# Shaping an antibody against YhbY, side chain by side chain

A glutamate on a helix of YhbY, a bacterial RNA-binding protein, was touched by both chains of the starting antibody Fv. Around it lay another acidic residue, a hydrophobic patch and several basic side chains. All structures and binding effects described here were computed, and none should be taken as a laboratory result.

Target sequence: MQLAGFQRKHLKGLAHGLKPIVFVGKEGLTDPVHDAVEEALLGHELIKVRFLDFKDQRKDLAEKLAKKSQSALVGMIGHLAILYRPHPEPEHRRVELPTKKDKKEKKKDK

Starting antibody: VH: QVQLVQSGSELKKPGASVRISCKASGYTYTAPLLNWVRQAPGQGLEWMGWIFYSSGGPTYAQAFTGRFVFSLDTSVNTAYLQINSLEAGDTAVYYCARDDRGLFFTFLYWGQGTLVTVSS VL: QSALTQPPSASGSPGQSVTISCTGTSSNVWDDLYVSWYQQHPGSAPKLIIYEDSKKASGVPDRFSGSKSGNTASLTVSGLQAEDEADYYCSSLDLGNYRVFGGGTKLTVL

Predicted structure:
């Protein structure tokens, strides 16, 4: 999934106050971890994943999670990965992405 | 509003099989998972695992790998728990339970429970 | 035994307050683990009363409150009434992303 830079910044801002709801321990990317990511994305669309280990490998593991879940890796904040995937059904989406129109209107209001 | 209605109680002998149904009113993907929870007589709640509505893919807690089988029939919004090769220790009330979208790690909607008694 | 430890029983007189503890593992992730609480009357299914550590479920009386500090979550029932006599369970994730219940606490109203 591809995100424009302003969309990525918006999602990082929304994610700031979220607690992680998926945890990756020493056993790495197990089937329960992938299932937890799927549940979390279907429920919340924007989630944080906390790595309990893997200092140098966290970004690579987060990219693997995003690829398998068909989500976007929005960014990393220390031990946390931010994942985004809109609900498959448009009427069930709760996280709104800004558009070029929204960015343009925000600039005019300044 | 989600309602979960389970099949009635069962009396079985050791070695038999049982299948418990859990019919949901209304919603196949507003909550992505259905959980199964066991409660033996006089005991606490024990999470058995879940099944995804979208894929029918089950996940089992370690103690429930083997004789326990989760399945779905999405055409009638019904989940099933099958217990094979019943043992006396399988005597318990079995609940289905699910979240509402946007709640973290909760069991918001519960079936009324199905008592399975395994007796020789 | 479960990773969430509760006292097996608690009691109080009508009008008093009772606090039930739920103790997790000592770890640096406890603050990120949401705790929920369930009430179960004999012969009935459990009912969600507290989610996300301290938020009351719909229809739950104000006398129920939840908190979390250190490695312990607490359910407090103030203004104790006879109908509060029930079993109470805490629940959370383990670090493998499996759901887990505490062992349960039988609350007796004296």
């Amino acid at each position: 999934m591809q995100l424009a830079g302003f969309q990525r910044k918006h999602l990082k801002g929304l994610a700031h106050g979220l607690k992680p709801i998926v945890f990756v321990g020493k056993e790495g990317l197990t089937d329960p971890v992938h299932d937890a990511v799927e549940e979390a994305l279907l429920g919340h669309e924007l989630i944080k994943v906390r790595f309990l280990d893997f200092k140098d490998q966290r970004k690579d593991l987060a990219e693997k999670l995003a690829k398998k879940s068909q989500s976007a890796l929005v960014g990393m904040i220390g031990h946390l990965a931010i994942l985004y995937r809109p609900h498959p059904e448009p009427e069930h989406r709760r996280v709104e992405l800004p558009t070029k129109k929204d960015k343009k209107e925000k600039k005019k209001d300044k | 509003q989600v309602q979960l209605v389970q099949s009635g109680s069962e009396l079985k002998k050791p070695g038999a099989s049982v299948r418990i149904s859990c019919k949901a009113s209304g919603y196949t993907y507003t909550a992505p998972l259905l959980n199964w929870v066991r409660q033996a007589p006089g005991q606490g709640l024990e999470w058995m695992g879940w099944i995804f509505y979208s894929s029918g893919g089950p996940t089992y807690a370690q103690a429930f790998t083997g004789r326990f089988v989760f399945s779905l029939d999405t055409s009638v919004n019904t989940a099933y728990l099958q217990i094979n090769s019943l043992e006396a220790g399988d005597t318990a009330v079995y609940y289905c339970a699910r979240d509402d979208r946007g709640l973290f790690f909760t069991f918001l909607y519960w079936g009324q429970g199905t008592l399975v008694t395994v007796s020789s | 035994q479960s990773a969430l430890t509760q006292p097996p029983s608690a009691s109080g007189s009508p009008g008093q307050s009772v606090t039930i503890s739920c103790t997790g593992t000592s770890s640096n992730v406890w603050d990120d683990l949401y705790v929920s609480w369930y009430q179960q009357h004999p012969g009935s299914a459990p009912k969600l009363i507290i989610y996300e550590d301290s938020k009351k479920a719909s229809g739950v009386p104000d006398r129920f409150s939840g908190s979390k500090s250190g490695n312990t979550a607490s359910l407090t029932v103030s203004g104790l009434q006879a109908e509060d006599e029930a079993d109470y369970y805490c629940s959370s994730l383990d670090l493998g992303n499996y759901r887990v219940f505490g062992g349960g606490t039988k609350l007796t109203v004296l």

The prefixes H: and L: mark the antibody's heavy and light chains, and unprefixed residues belong to the target. Numbering runs sequentially along each chain. Each variant was built on, and compared with, the current lead, the best design up to that point.

## 1. H:Phe104 and L:Tyr98

Mutating H:phenylalanine 104 to leucine and L:tyrosine 98 to tryptophan was expected to reduce affinity. H:Phe104, in CDR-H3, had rested against Ile21 and His44, and L:Tyr98, in CDR-L3, against Pro32. The variant could not be placed reliably on the target, so its contacts were unknown and neither mutation could be singled out. The starting antibody remained the lead.

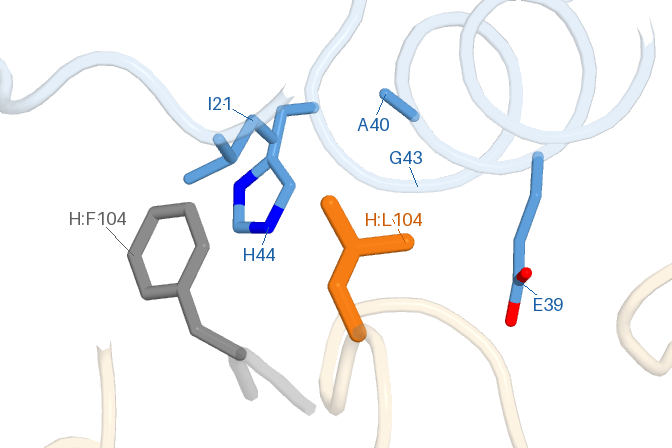
H:phenylalanine 104 to leucine near Ile21, Glu39, Ala40 and His44, with the old side chain gray, the new one orange and target residues blue. Here and below, any dashes link polar atoms that lie close in one sampled model; the discussion ignores those that don't recur across predictions.

## 2. H:Leu33 and H:Gly57

With H:leucine 33 to serine and H:glycine 57 to asparagine, computed binding went up, and this variant became the current lead. In CDR-H1, leucine had only packed against Glu39, whereas serine hydrogen-bonded to it. A small polar residue plausibly made a better neighbor for a carboxylate. In CDR-H2, H:Asn57 grazed Asp35, where glycine had made no lasting contact.

Elsewhere, H:Trp50 shifted from Asp35 to Glu39, H:Phe104 reached Leu18, and L:Tyr34 bonded to the Lys19 backbone. H:Thr59 lost its bond to Asp35, and L:Asp32 left Phe23. The gain belonged to the pair of mutations.

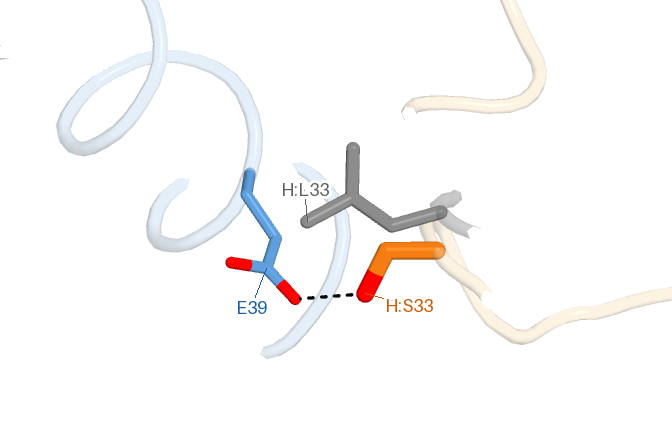
H:leucine 33 to serine beside Glu39.

## 3. H:Ser33

The variant carrying H:serine 33 to glutamine was predicted to bind more weakly and was dropped. Glutamine still hydrogen-bonded to Glu39 and also packed against it, but H:Trp50 lost Glu39 and H:Phe104 lost Leu18. Polarity alone was evidently insufficient: the longer side chain may have kept its neighbors from settling onto the target.

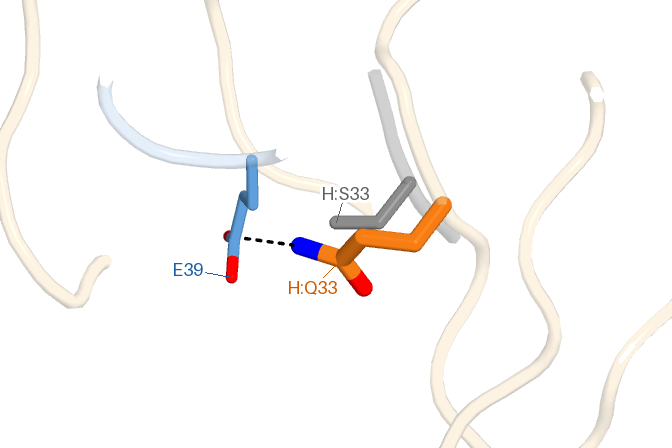
H:serine 33 to glutamine beside Glu39.

## 4. L:Leu33 and L:Tyr98

Computed binding fell sharply with L:leucine 33 to phenylalanine and L:tyrosine 98 to tryptophan, so the lead stood. In CDR-L1, phenylalanine lay against Phe23 just as leucine had. At L:98, neither the lead's tyrosine nor the tryptophan held a steady target contact. H:Thr59 gained Pro32, while H:Phe104 lost Leu18. These modest shifts did not explain so large a drop.

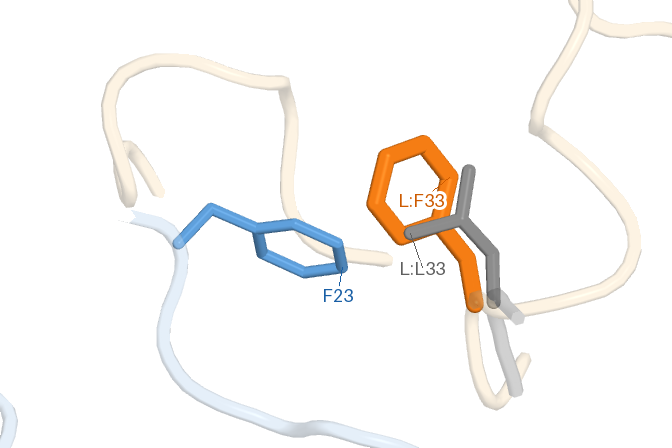
L:leucine 33 to phenylalanine next to Phe23.

## 5. H:Gly102

Changing H:glycine 102 to arginine left predicted affinity about the same, and the mutation was not kept. This CDR-H3 glycine had brushed Gly43, His44 and Arg94. Arginine packed against Arg94, and the adjacent H:Arg101 gained a hydrogen bond from its backbone to His44. Any benefit may have been canceled by bringing positive charges together.

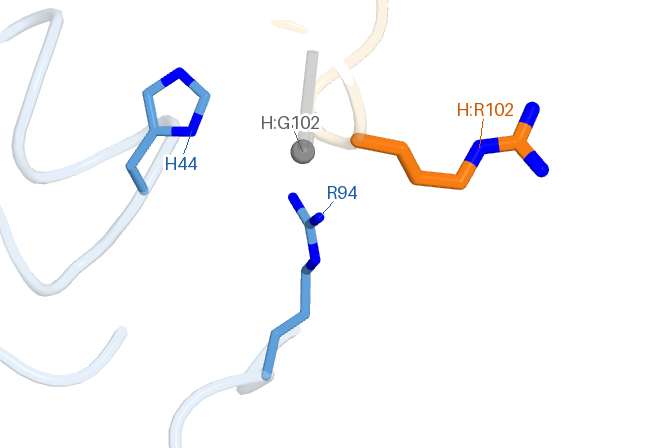
H:glycine 102 to arginine near His44 and Arg94.

## 6. H:Asp99 and L:Leu95

Together, H:aspartate 99 to proline and L:leucine 95 to isoleucine were predicted to stabilize the complex, and both were carried forward. H:Asp99 had held a negative charge close to Glu39, whereas proline was neutral and only skimmed it. In CDR-L3, isoleucine kept leucine's contact with Leu52 but gave up Phe23.

H:Gly102 now formed a backbone-to-backbone hydrogen bond with Gly43, and H:Phe104 traded Leu18 for Glu39 and Ala40. Relief of charge repulsion, perhaps with a stiffer CDR-H3, was a plausible cause, although neither mutation was tested alone.

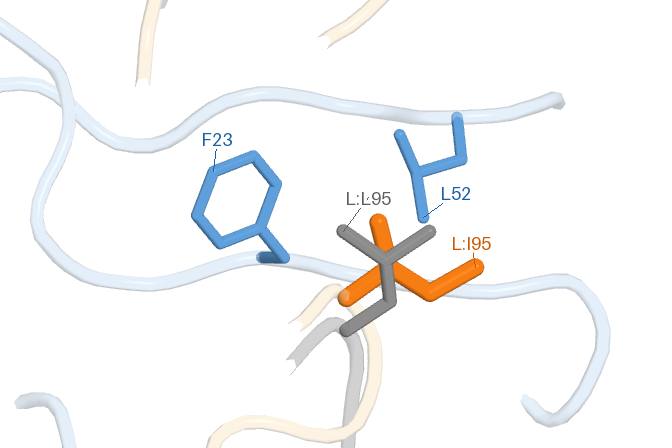
L:leucine 95 to isoleucine with Phe23 and Leu52.

## 7. H:Asn57 and H:Leu103

The combination of H:asparagine 57 to isoleucine and H:leucine 103 to arginine was expected to reduce affinity greatly and was discarded. Before and after, H:57 made only glancing contact with Asp35, as did H:103 with His44. Isoleucine offered an acid no polar partner, and arginine added charge near a basic region, but the contacts themselves did not account for the loss.

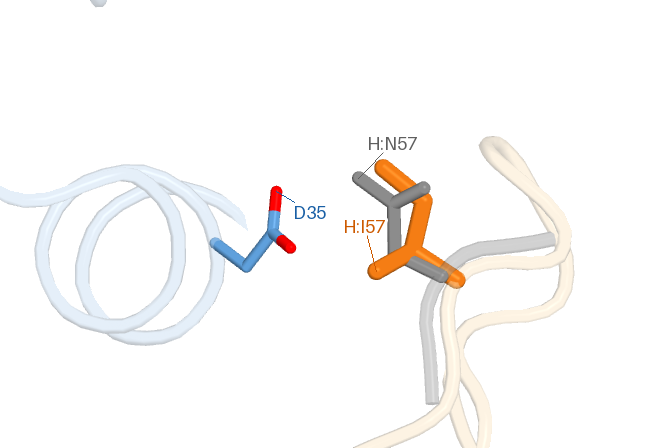
H:asparagine 57 to isoleucine near Asp35.

## 8. H:Phe104

Computed binding was essentially unchanged by H:phenylalanine 104 to tyrosine, and phenylalanine stayed. Its ring had packed against Glu39, Ala40 and His44, whereas tyrosine lay against Ile21 and Ala40. Both bonded to His44 through their own backbone. The site seemed to accept either ring, with no advantage from the added hydroxyl.

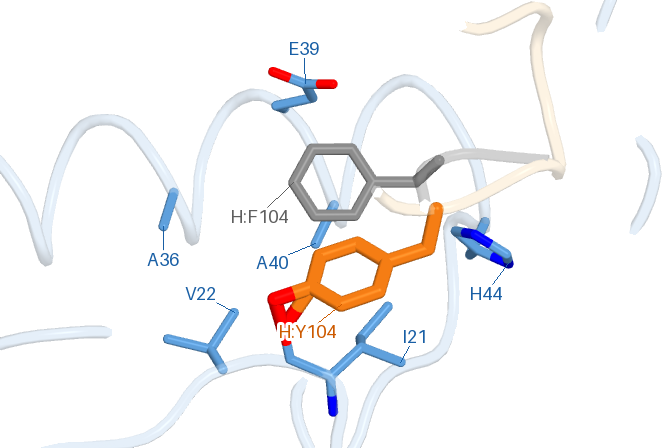
H:phenylalanine 104 to tyrosine among Ile21, Ala36, Glu39, Ala40 and His44.

## 9. L:Asp32 and L:Asn97

Introducing L:aspartate 32 to glutamate and L:asparagine 97 to threonine was predicted to destabilize the complex, so neither was retained. Glutamate preserved the Pro20 contact and the Arg50 salt bridge, and added packing on Arg50. However, L:Val29 lost Arg50, and the L:Asp31 backbone lost its bond to Lys19, suggesting that the longer acid nudged CDR-L1. Threonine touched Val33 and Ala36 but gave up asparagine's packing on Phe23 and its hydrogen bond to that residue's backbone. Either change could have been responsible.

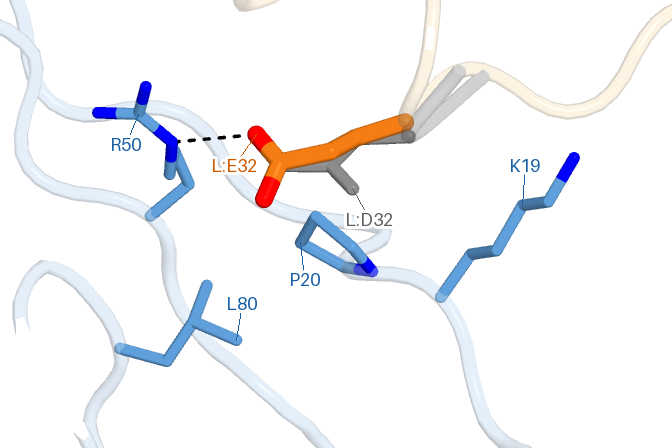
L:aspartate 32 to glutamate with Lys19, Pro20, Arg50 and Leu80.

## 10. H:Gly102 and L:Asp32

A variant with H:glycine 102 to phenylalanine and L:aspartate 32 to asparagine was predicted to bind far more weakly and was set aside. Neutral asparagine still touched Pro20 but could not form the salt bridge with Arg50. Phenylalanine packed against His92 and Arg94, and its backbone bonded to Arg94 instead of Gly43.

Packing was also lost between H:Phe104 and Glu39, L:Val29 and Arg50, and L:Ile95 and Leu52. The missing salt bridge was a likely contributor, especially since H:102 had tolerated a large arginine in an earlier lead, but the effects were not separated.

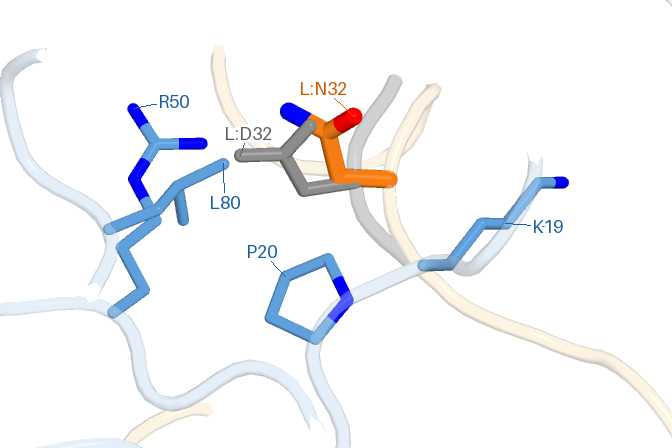
L:aspartate 32 to asparagine with Lys19, Pro20, Arg50 and Leu80.

## 11. L:Asp53

On its own, L:aspartate 53 to glutamine lowered computed binding, and the current lead was kept. This CDR-L2 aspartate had formed a salt bridge with Lys19, which glutamine scarcely reached. The comparison suggested that the lysine needed a negative partner and that a neutral amide was a poor substitute.

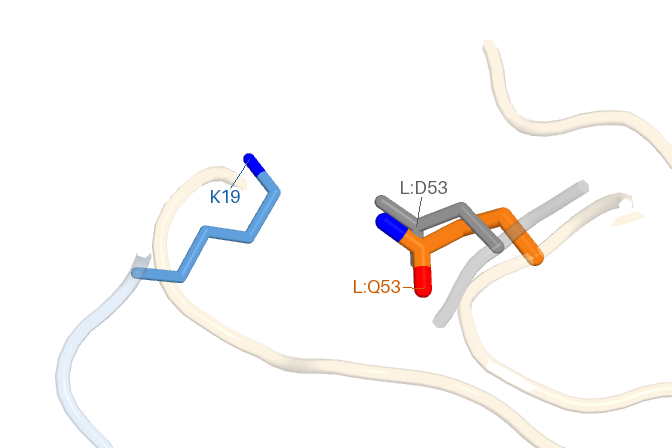
L:aspartate 53 to glutamine beside Lys19.

## 12. H:Phe105

Mutating H:phenylalanine 105 to threonine was expected to enhance affinity, and the variant took over as lead. Threonine packed against Ile21 as the ring had, while H:Phe52 gained contact with Ala36. The compact, branched side chain may have covered Ile21 while letting the heavy chain sit closer to the helix.

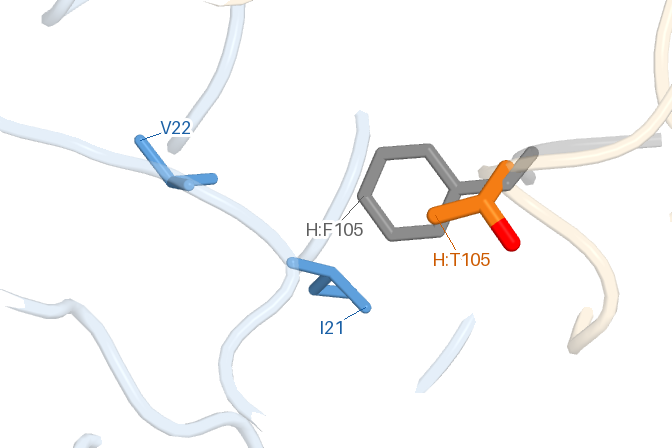
H:phenylalanine 105 to threonine near Ile21 and Val22.

## 13. L:Glu52 and L:Asp53

Computed binding went down steeply with L:glutamate 52 to tyrosine and L:aspartate 53 to tryptophan, and both were rejected. Tyrosine just reached His44, where glutamate had had no stable contact. Tryptophan replaced the Lys19 salt bridge with simple packing.

The heavy chain gained contacts with Leu42, Glu38 and Asp35, but lost the hydrogen bonds from H:Ser33 to Glu39 and H:Ser55 to Asp35, along with H:Phe52's hold on Ala36. As with glutamine at L:53, the missing charge probably mattered, and the bulky rings may have added to the cost.

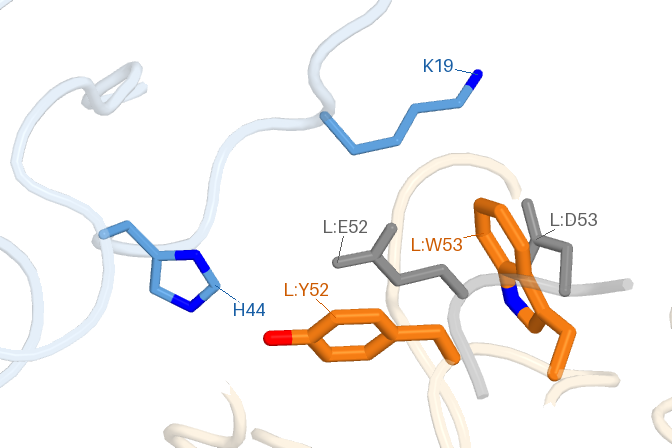
L:glutamate 52 to tyrosine and L:aspartate 53 to tryptophan near Lys19 and His44.

## 14. H:Arg101 and L:Tyr98

Pairing H:arginine 101 to glycine with L:tyrosine 98 to tryptophan was predicted to weaken binding, leaving the lead in place. Despite the nearby positive charge of Arg94, H:Arg101 had packed against His87 and His92, bonded to the His92 backbone, and bonded to Arg94 through its own backbone. Glycine merely brushed Gly43, His44 and Arg94, and the bonds from H:Ser33 to Glu39 and H:Gly102 to Gly43 disappeared.

Losing arginine's reach was a reasonable explanation. Yet L:Trp98, though it made no steady contact here, accompanied a predicted loss every time it appeared and was never tested alone.

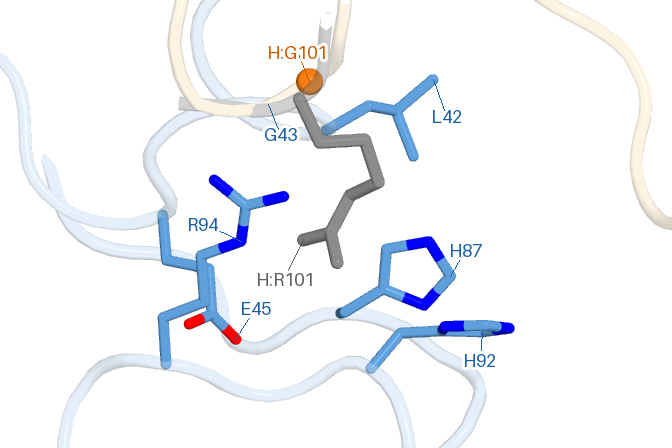
H:arginine 101 to glycine near Gly43, Glu45, His87, His92 and Arg94.

## 15. H:Ala31 and H:Pro32

With H:alanine 31 to serine and H:proline 32 to histidine, predicted affinity hardly moved, and neither was adopted. Serine lightly touched Glu39 and Leu42, where alanine had made no regular contact. Histidine only grazed Glu39, against which proline had packed. This stretch of CDR-H1 appeared tolerant, unless opposing effects canceled.

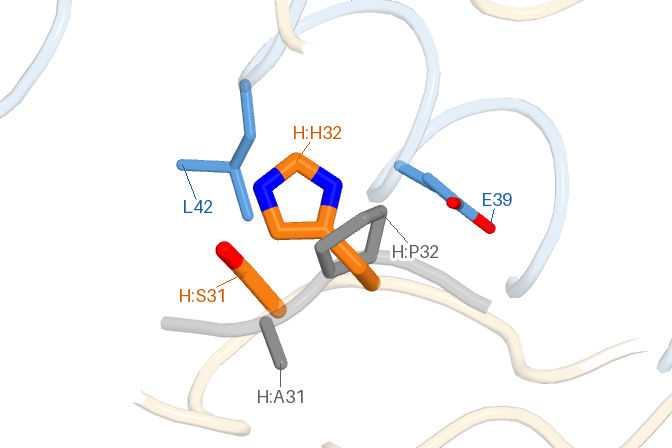
H:alanine 31 to serine and H:proline 32 to histidine near Glu39 and Leu42.

## The resulting antibody

The best design was variant 12, carrying H:Ser33, H:Asn57, H:Pro99, H:Thr105 and L:Ile95. It was predicted to bind far more tightly than the starting antibody, and its interface was modelled with confidence.

Final sequence: VH: QVQLVQSGSELKKPGASVRISCKASGYTYTAPSLNWVRQAPGQGLEWMGWIFYSSGNPTYAQAFTGRFVFSLDTSVNTAYLQINSLEAGDTAVYYCARPDRGLFTTFLYWGQGTLVTVSS VL: QSALTQPPSASGSPGQSVTISCTGTSSNVWDDLYVSWYQQHPGSAPKLIIYEDSKKASGVPDRFSGSKSGNTASLTVSGLQAEDEADYYCSSLDIGNYRVFGGGTKLTVL

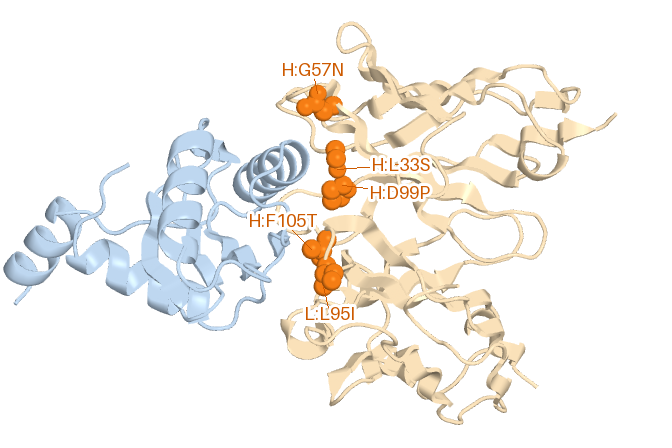
The final complex, with YhbY pale blue, the antibody pale orange and the side chains that differ from the start as orange spheres.

## What YhbY wants from a binder

Along the acidic helix, the predictions favored a small residue at H:33, where serine ultimately bonded to Glu39 through its backbone, and a neutral proline at H:99. Polar H:Ser55 and H:Asn57 hydrogen-bonded to Asp35 in the final model.

At the hydrophobic patch, they favored an aromatic ring at H:104, by Ile21 and Ala40, with a compact threonine beside it at H:105. L:Leu33 and L:Ile95 covered Phe23 and Leu52, and L:Asn97 bonded to the Phe23 backbone. H:Arg101 extended the interface to His87 and His92.

Opposite the basic residues, they favored aspartates: L:Asp53 for Lys19 and, on less direct evidence, L:Asp32 for Arg50. The models argued against neutralizing those acids, placing an acid near Glu39, or enlarging a side chain merely to add packing.